Substitutions in a minibinder against a bis(5'-nucleosyl)-tetraphosphatase

The target was bis(5'-nucleosyl)-tetraphosphatase [asymmetrical] from an Acholeplasmataceae bacterium.

Target sequence: MITEKSCGGVVFRSFDSIRQYLLVHMLSGHWSFPKGHMETGESEKETAMREIKEETNLDVDIFPGFRESITYSPRSFVVKEVVYFLCRPIIADVIPQFEEIQGAKWFNFNEALNQLTYQKDRNILQLAEAFINQIK

Starting sequence of the 69-residue binder: SNMSDAEYQEEARTLIDRLVAAGKLTREQADHFRTAFSIILKMAEQGDDPEEVRRLYREALAELRAYLQ

In silico complex, binder last:
Amino acid sequence: MITEKSCGGVVFRSFDSIRQYLLVHMLSGHWSFPKGHMETGESEKETAMREIKEETNLDVDIFPGFRESITYSPRSFVVKEVVYFLCRPIIADVIPQFEEIQGAKWFNFNEALNQLTYQKDRNILQLAEAFINQIK
Amino acid sequence: SNMSDAEYQEEARTLIDRLVAAGKLTREQADHFRTAFSIILKMAEQGDDPEEVRRLYREALAELRAYLQ
């Protein structure tokens, strides 16, 4: 049995008092959170920050207290875990929307919920929204 | 199925411990199998199709049992 592990983040911001979430458009055509495979010697958080930077060009901080995972079997004899942290951009109050050449866009909650391709990702978004509401 | 997630997990745990004690699994191989069974359990807890979950348990156990030989 092969085990695969990826780490990523639910990246959020407040723009004009609207909470927005960063989604990536994969080459396969589906939309998900930024994530990727863990490298040897990396922690989960290091993997998440590196993959978010590689896919979206954003540097992020990770909020303590939010760690959610998705598990599934992508193929026979393989199981996969994807770990998501809650993240916020470090550098800019306003981040320009990326063109699809980077494959990343900001969505409000309802837009993100409808845009995400997979139900398990939608479940993560709902947990993140609830968690952020409790911070304030 | 006759077996619950708890029954599959106990069978896996017992077999892994036995194979390590017999010198037929390395600690690294044992940790790999423990991780795989942990992921399958999480799939069950997240409401994945019970038939898919059982198939994955059987696949993982079959690979583990191959070390008995």

All structures and effects described here are model-based predictions, and none was tested by experiment.

The first mutant combined I39D, M43F, E59I and A60W, and was predicted to grip the target far worse than the starting design. On the binder's second helix, I39 had rested against target T3, T71 and V79, and M43 against target T71 and Y72. On its third helix, E59 had contacted target F77 and A60 had grazed target M1. No reliable bound arrangement emerged for the mutant. Burying a charge at position 39 was one plausible cause, and the starting design remained the current lead.

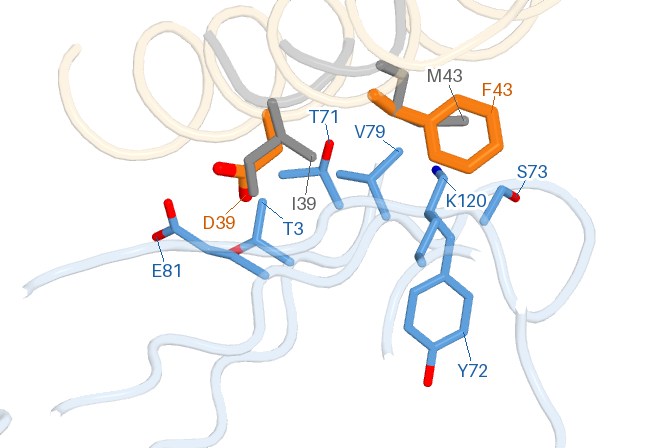
I39D and M43F overlaid on the earlier pose, with old side chains gray, new ones orange, and target residues including T3, T71, Y72 and V79 blue. Each close-up shows one of several predicted models, with close polar atoms joined by dashes; the text goes by what most predictions agree on, which may be fewer bonds.

I39L seemed to leave predicted affinity about the same. Leucine kept the contacts with target T3, T71 and V79 and reached E81, but binder M43 and Q46 each lost a hydrogen bond to target T71. Gain and loss may have cancelled, and isoleucine was retained.

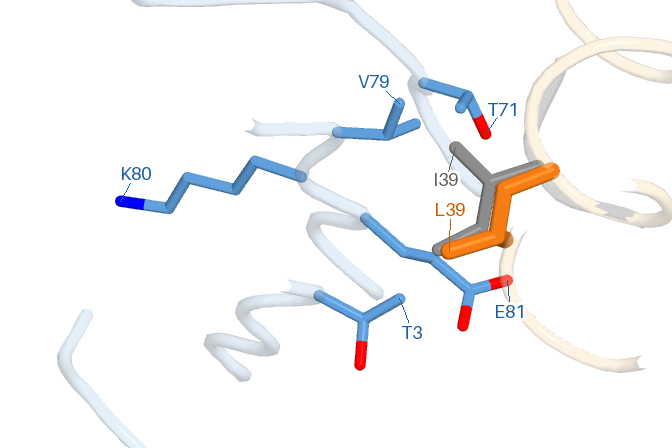
I39L beside target T3, T71, V79 and E81.

Following A60D, the modelled complex was far less stable, with no dependable placement of the binder. The alanine had only brushed target M1. A larger, charged side chain probably fitted poorly beside that nonpolar methionine, so a light contact need not mean a tolerant position.

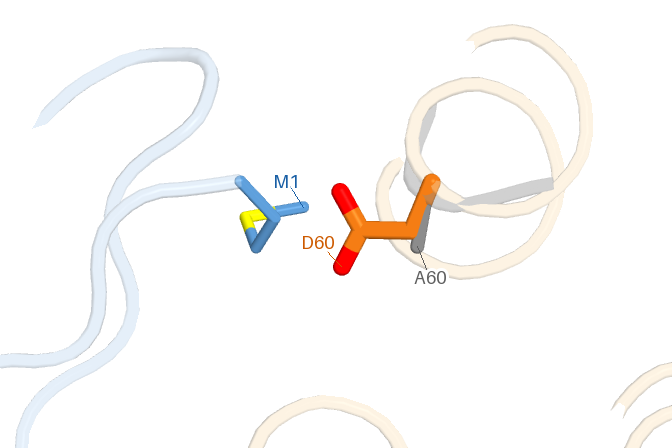
A60D overlaid on the earlier pose near target M1.

A set spanning two helices, T35R, K42R, M43A and L56V, greatly weakened predicted binding and left the binder's position uncertain. Binder T35 had touched target T3, K42 had formed a salt bridge with target E81, and L56 had lain against target S73 and V79. Shortening M43 and L56 may have removed useful nonpolar surface, although the effects could not be separated.

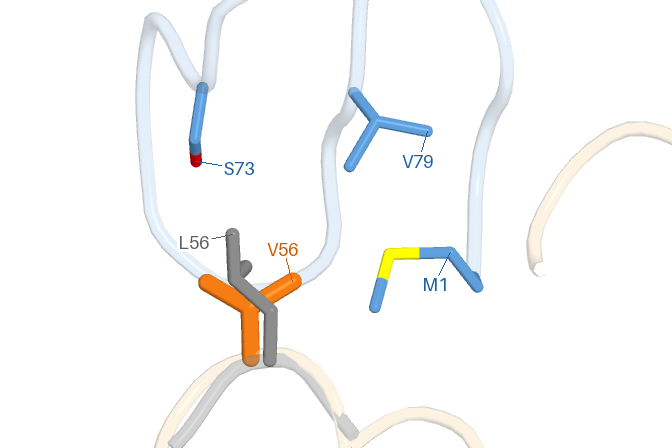
L56V overlaid on the earlier pose near target M1, S73 and V79.

Consider A36L, I39F, M43T and E63F. Relative to the current lead, computed affinity was sharply lowered, and no convincing complex formed. Binder A36 had sat against target M1, whose backbone was hydrogen-bonded to binder E63. A phenylalanine side chain cannot make that bond, and the added bulk at positions 36 and 39 may have held the second helix away from the target.

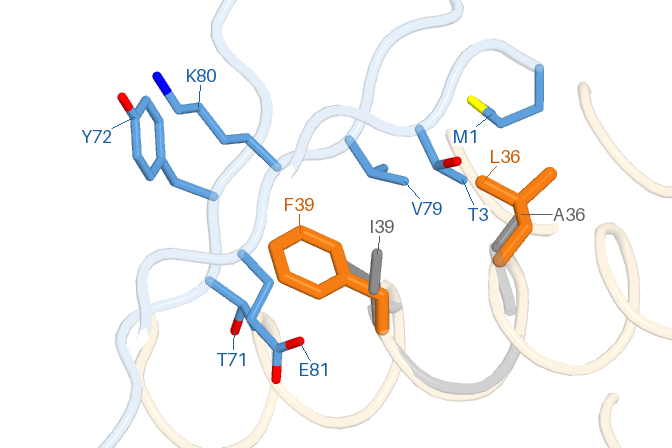
I39F and A36L overlaid on the earlier pose near target M1, T3, T71 and V79.

With M43H, the binder was expected to bind far less tightly. Methionine had lain along target T71 and Y72 while its backbone hydrogen-bonded to T71, whereas the mutant could not be placed reliably. This part of the target strand apparently suited a flexible, nonpolar chain better than a rigid, polar ring.

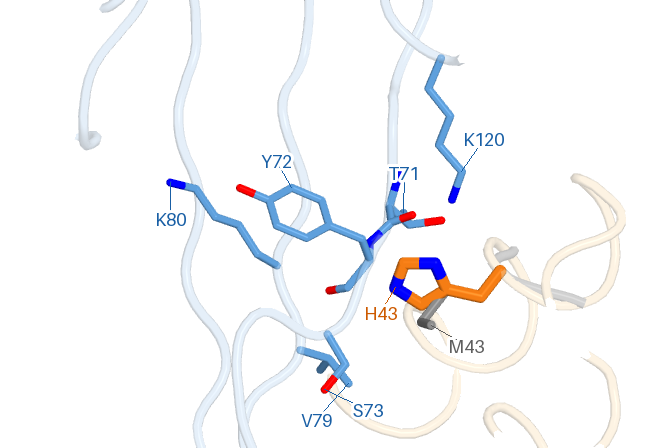
M43H overlaid on the earlier pose near target T71, Y72 and S73.

With H32Y, the binder was predicted to grip the target worse. H32, on the second helix, had hydrogen-bonded to the backbone of target M1 and touched I2 and T3. The mutant's contacts were uncertain, but the longer tyrosine probably could not reproduce the geometry of that bond.

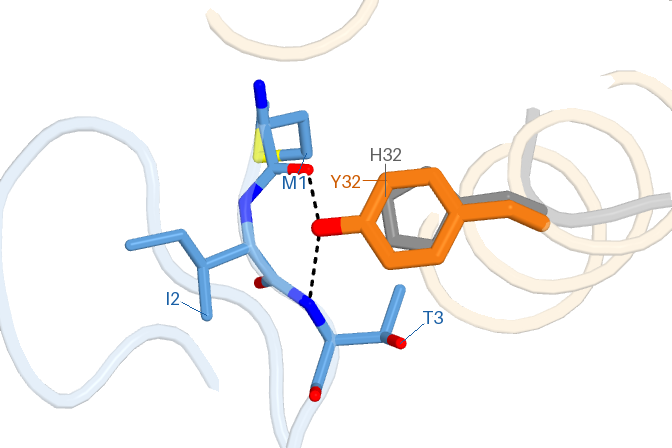
H32Y beside target M1, I2 and T3.

Together, K42Y, D48N, R55L and L56Y seemed to diminish predicted affinity greatly, leaving no well-defined binding mode. Binder K42 and the loop residue D48 had paired with the opposite charges of target E81 and K120, and neutral replacements could make neither salt bridge. Binder R55 had only skimmed target S76, while tyrosine at position 56 may have crowded target S73 and V79.

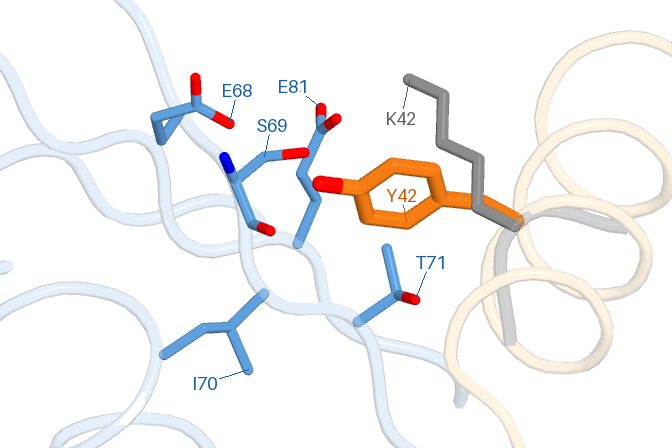
K42Y overlaid on the earlier pose near target S69, T71 and E81.

Following Q46I, the computed complex was far less stable and its geometry unresolved. Q46, at the end of the second helix, had hydrogen-bonded to the backbone of target S69 and T71 and to the T71 side chain. An amide can both donate and accept hydrogen bonds along an exposed strand. Isoleucine's side chain can do neither, which probably explained the loss.

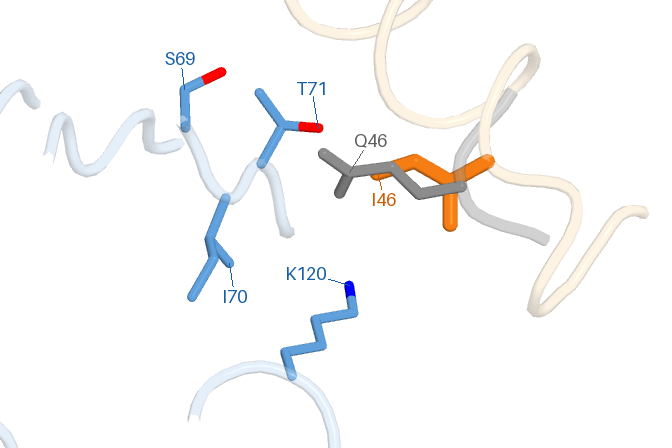
Q46I beside target S69, I70 and T71.

Another set across the second and third helices, I39A, M43F, E52Q and L56M, severely weakened modelled binding. No trustworthy arrangement was found. Alanine may have left a gap over target T3, T71 and V79, and phenylalanine, like histidine earlier, put a ring at position 43. The parts played by E52Q and L56M, both near target S73, were unknown.

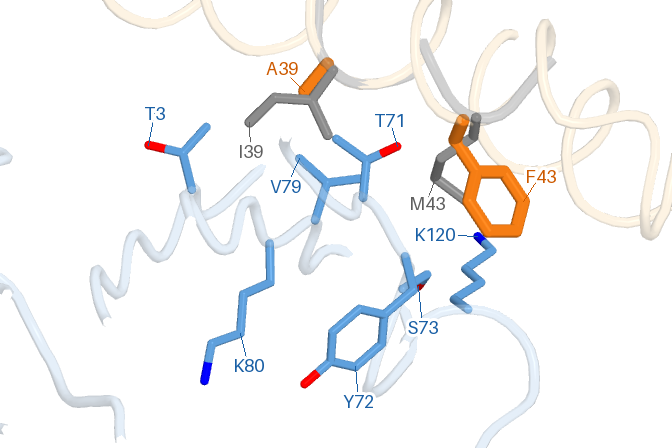
I39A and M43F overlaid on the earlier pose near target T3, T71, Y72 and V79.

The next mutant carried E59Q. Relative to the current lead, its predicted affinity was raised. Glutamine gave up the hydrogen bond to the backbone of target F77 but stayed against that residue and also reached target M1. Elsewhere, binder I39 gained contact with target K80 and E81, and Q46 with target I70, while binder H32, A36 and L56 lost some packing. A neutral amide may have suited the nonpolar F77 and M1 better than a charge did. This mutant became the current lead.

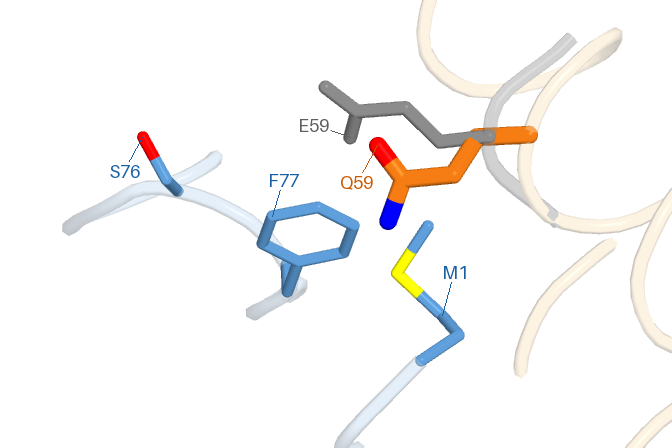
E59Q beside target M1, S76 and F77.

With I39L, now added to E59Q, the binder was expected to bind less tightly. Leucine again cost binder M43 and Q46 hydrogen bonds to target T71, and it lost contact with target K80 as binder T35 left target T3. Since isoleucine already reached target E81 in this background, leucine perhaps had nothing to offer in compensation. Even a conservative substitution can depend on its context.

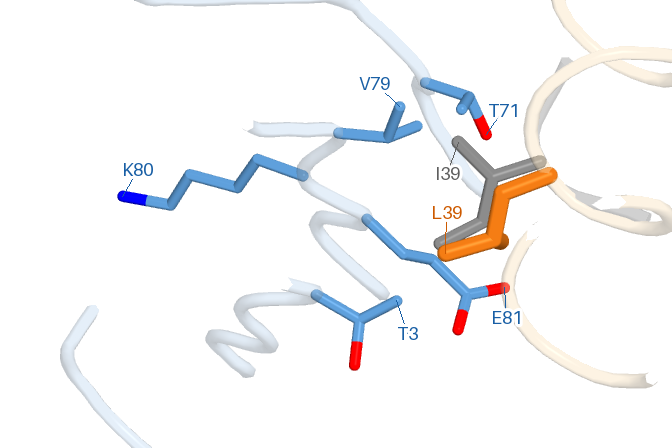
I39L beside target T3, T71, V79, K80 and E81.

Following A60I, the modelled complex was less stable. Isoleucine made fuller contact with target M1, and binder M43 reached target S73, but binder T35 and I39 lost contact with target T3 and K80, respectively. Extra bulk on the third helix may have shifted the second, in keeping with the poor showing of aspartate here.

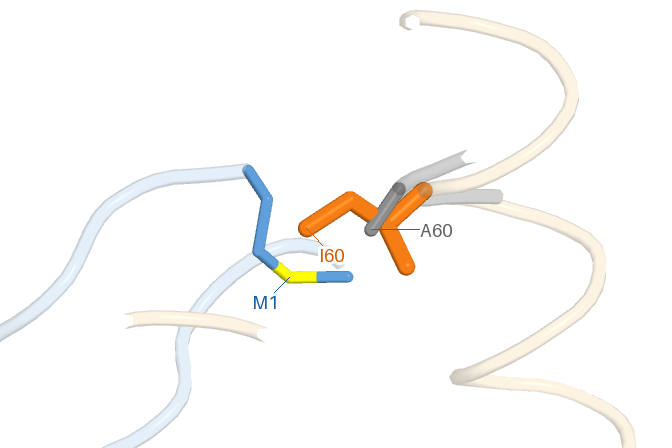
A60I beside target M1.

A mixture of helix and loop substitutions, H32F, D48N, E52Q and A60G, weakened predicted binding. Binder F32 touched target T3 but lacked the hydrogen bond to M1, and N48 exchanged the salt bridge with target K120 for a bond to the backbone of target T71. Binder Q52 and G60 stayed marginal. New contacts from binder K42 and M43 came with losses at T35, I39 and Q46. The forfeited polar interactions may have outweighed the gains.

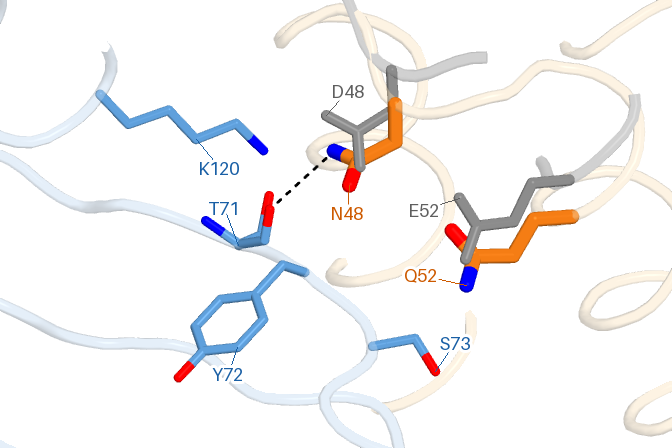
D48N and E52Q beside target T71, S73 and K120.

Consider next A36E, I39A, K42E and L56K. Computed affinity fell far below that of the current lead, and the binder found no settled position. The substitutions at 36 and 56 put charges near the nonpolar target M1 and V79, I39A removed most of a central side chain, and K42E set an acid opposite target E81. Any of these could have contributed.

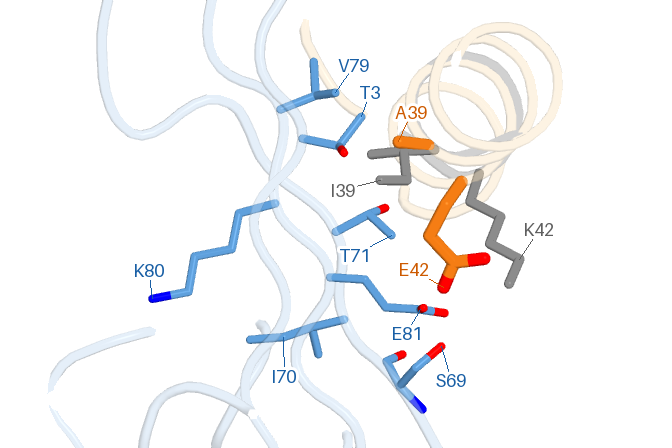
I39A and K42E overlaid on the earlier pose near target T3, T71, V79 and E81.

With T14R, T35R, D48S and A66Q, the binder was expected to bind more tightly. Binder S48 replaced the salt bridge to target K120 with a hydrogen bond, R35 only grazed target T3, and neither R14 nor Q66 contacted the target consistently. Binder M43 gained target S73, while I39, Q46 and Q59 lost contacts with target K80, K120 and M1, respectively. The contacts did not clearly explain the improvement, and no single substitution could be credited. All four joined E59Q in the current lead.

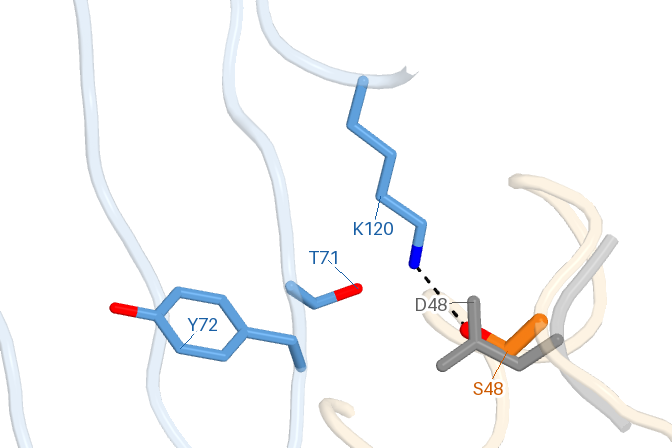
D48S beside target T71, Y72 and K120.

With I39A, Q46I, L56H and E63W, the predicted grip on the target was far worse, and no credible complex emerged. The new side chains could not supply the hydrogen bonds from binder Q46 to target S69 and T71, and probably disturbed the packing around target V79 and M1. Q46I had been very damaging alone, so it may have been sufficient here.

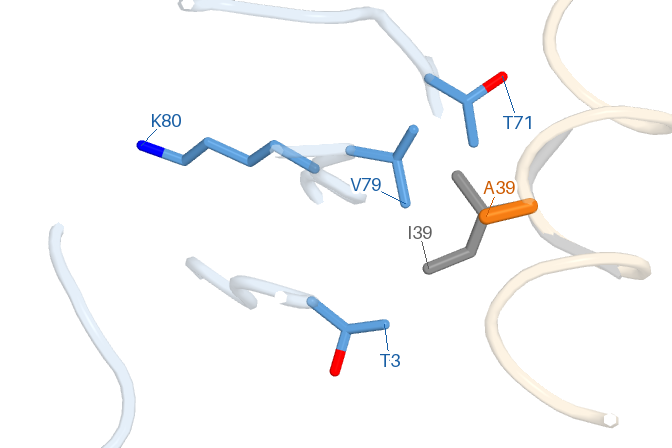
I39A overlaid on the earlier pose near target T3, T71 and V79.

A36V seemed to enhance predicted affinity. Like alanine, valine on the second helix rested against target M1, and no contacts were gained or lost elsewhere. Its two extra methyl groups may simply have filled the space beside the methionine more completely. The substitution was carried into the current lead.

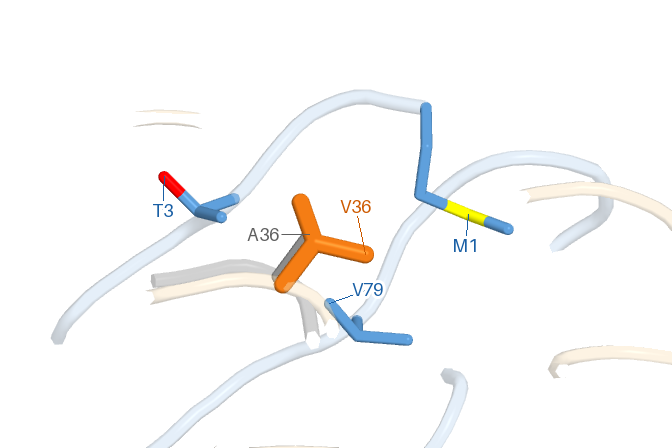
A36V beside target M1, T3 and V79.

Following E52A, the modelled complex was less stable, so glutamate was kept. E52, on the third helix, had made only glancing contact with target S73, and alanine made no lasting contact at all. So small a difference did not account for the result.

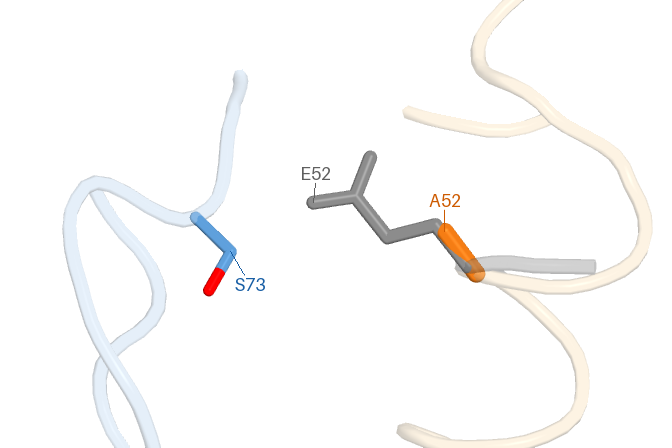
E52A beside target S73.

The best design overall carried T14R, T35R, A36V, D48S, E59Q and A66Q. It was predicted to bind far better than the starting design, with a confidently modelled interface.

Final sequence: SNMSDAEYQEEARRLIDRLVAAGKLTREQADHFRRVFSIILKMAEQGSDPEEVRRLYRQALAELRQYLQ

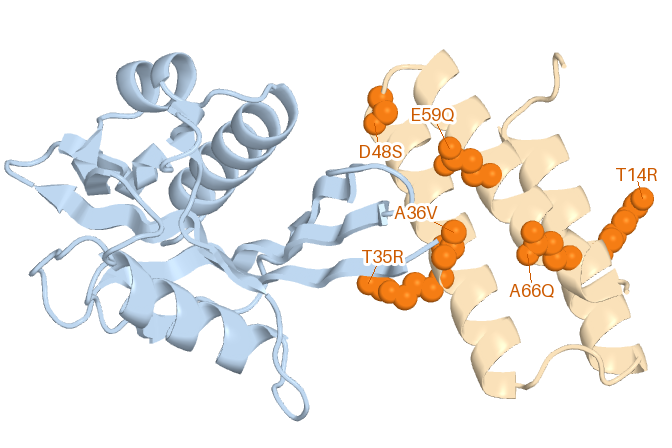
The whole final complex, with the target pale blue, the binder pale orange and the side chains that differ from the start as orange spheres.

Taken together, the predictions favored a binder whose second helix lay across the target strands bearing T3, T71 and V79. They favored isoleucine at binder position 39 over that patch, flexible methionine at 43 along target T71 to S73, and glutamine at 46 to hydrogen-bond with target S69 and T71. Around this center, they favored histidine at 32 for the backbone of target M1, valine at 36 against the same residue, neutral glutamine at 59 against target F77, and alanine at 60. Glutamate at 52 was preferred to alanine for reasons that remained unclear.

Other features of the favored design were never varied alone and were therefore less certain. Binder K42 paired with target E81, S48 hydrogen-bonded to target K120, L56 covered target M1 and V79, and E63 bonded to the backbone of target M1. In the final model, binder R35 also touched target T3 and paired with E81, although it lay near the like charge of target K5. The predictions argued against aspartate or extra bulk at 60, a ring at 43, tyrosine at 32 and loss of the amide at 46. On the weaker evidence of combined substitutions, they also disfavored a small, charged or aromatic residue at 39 and charges in the nonpolar patch formed by binder positions 36 and 56.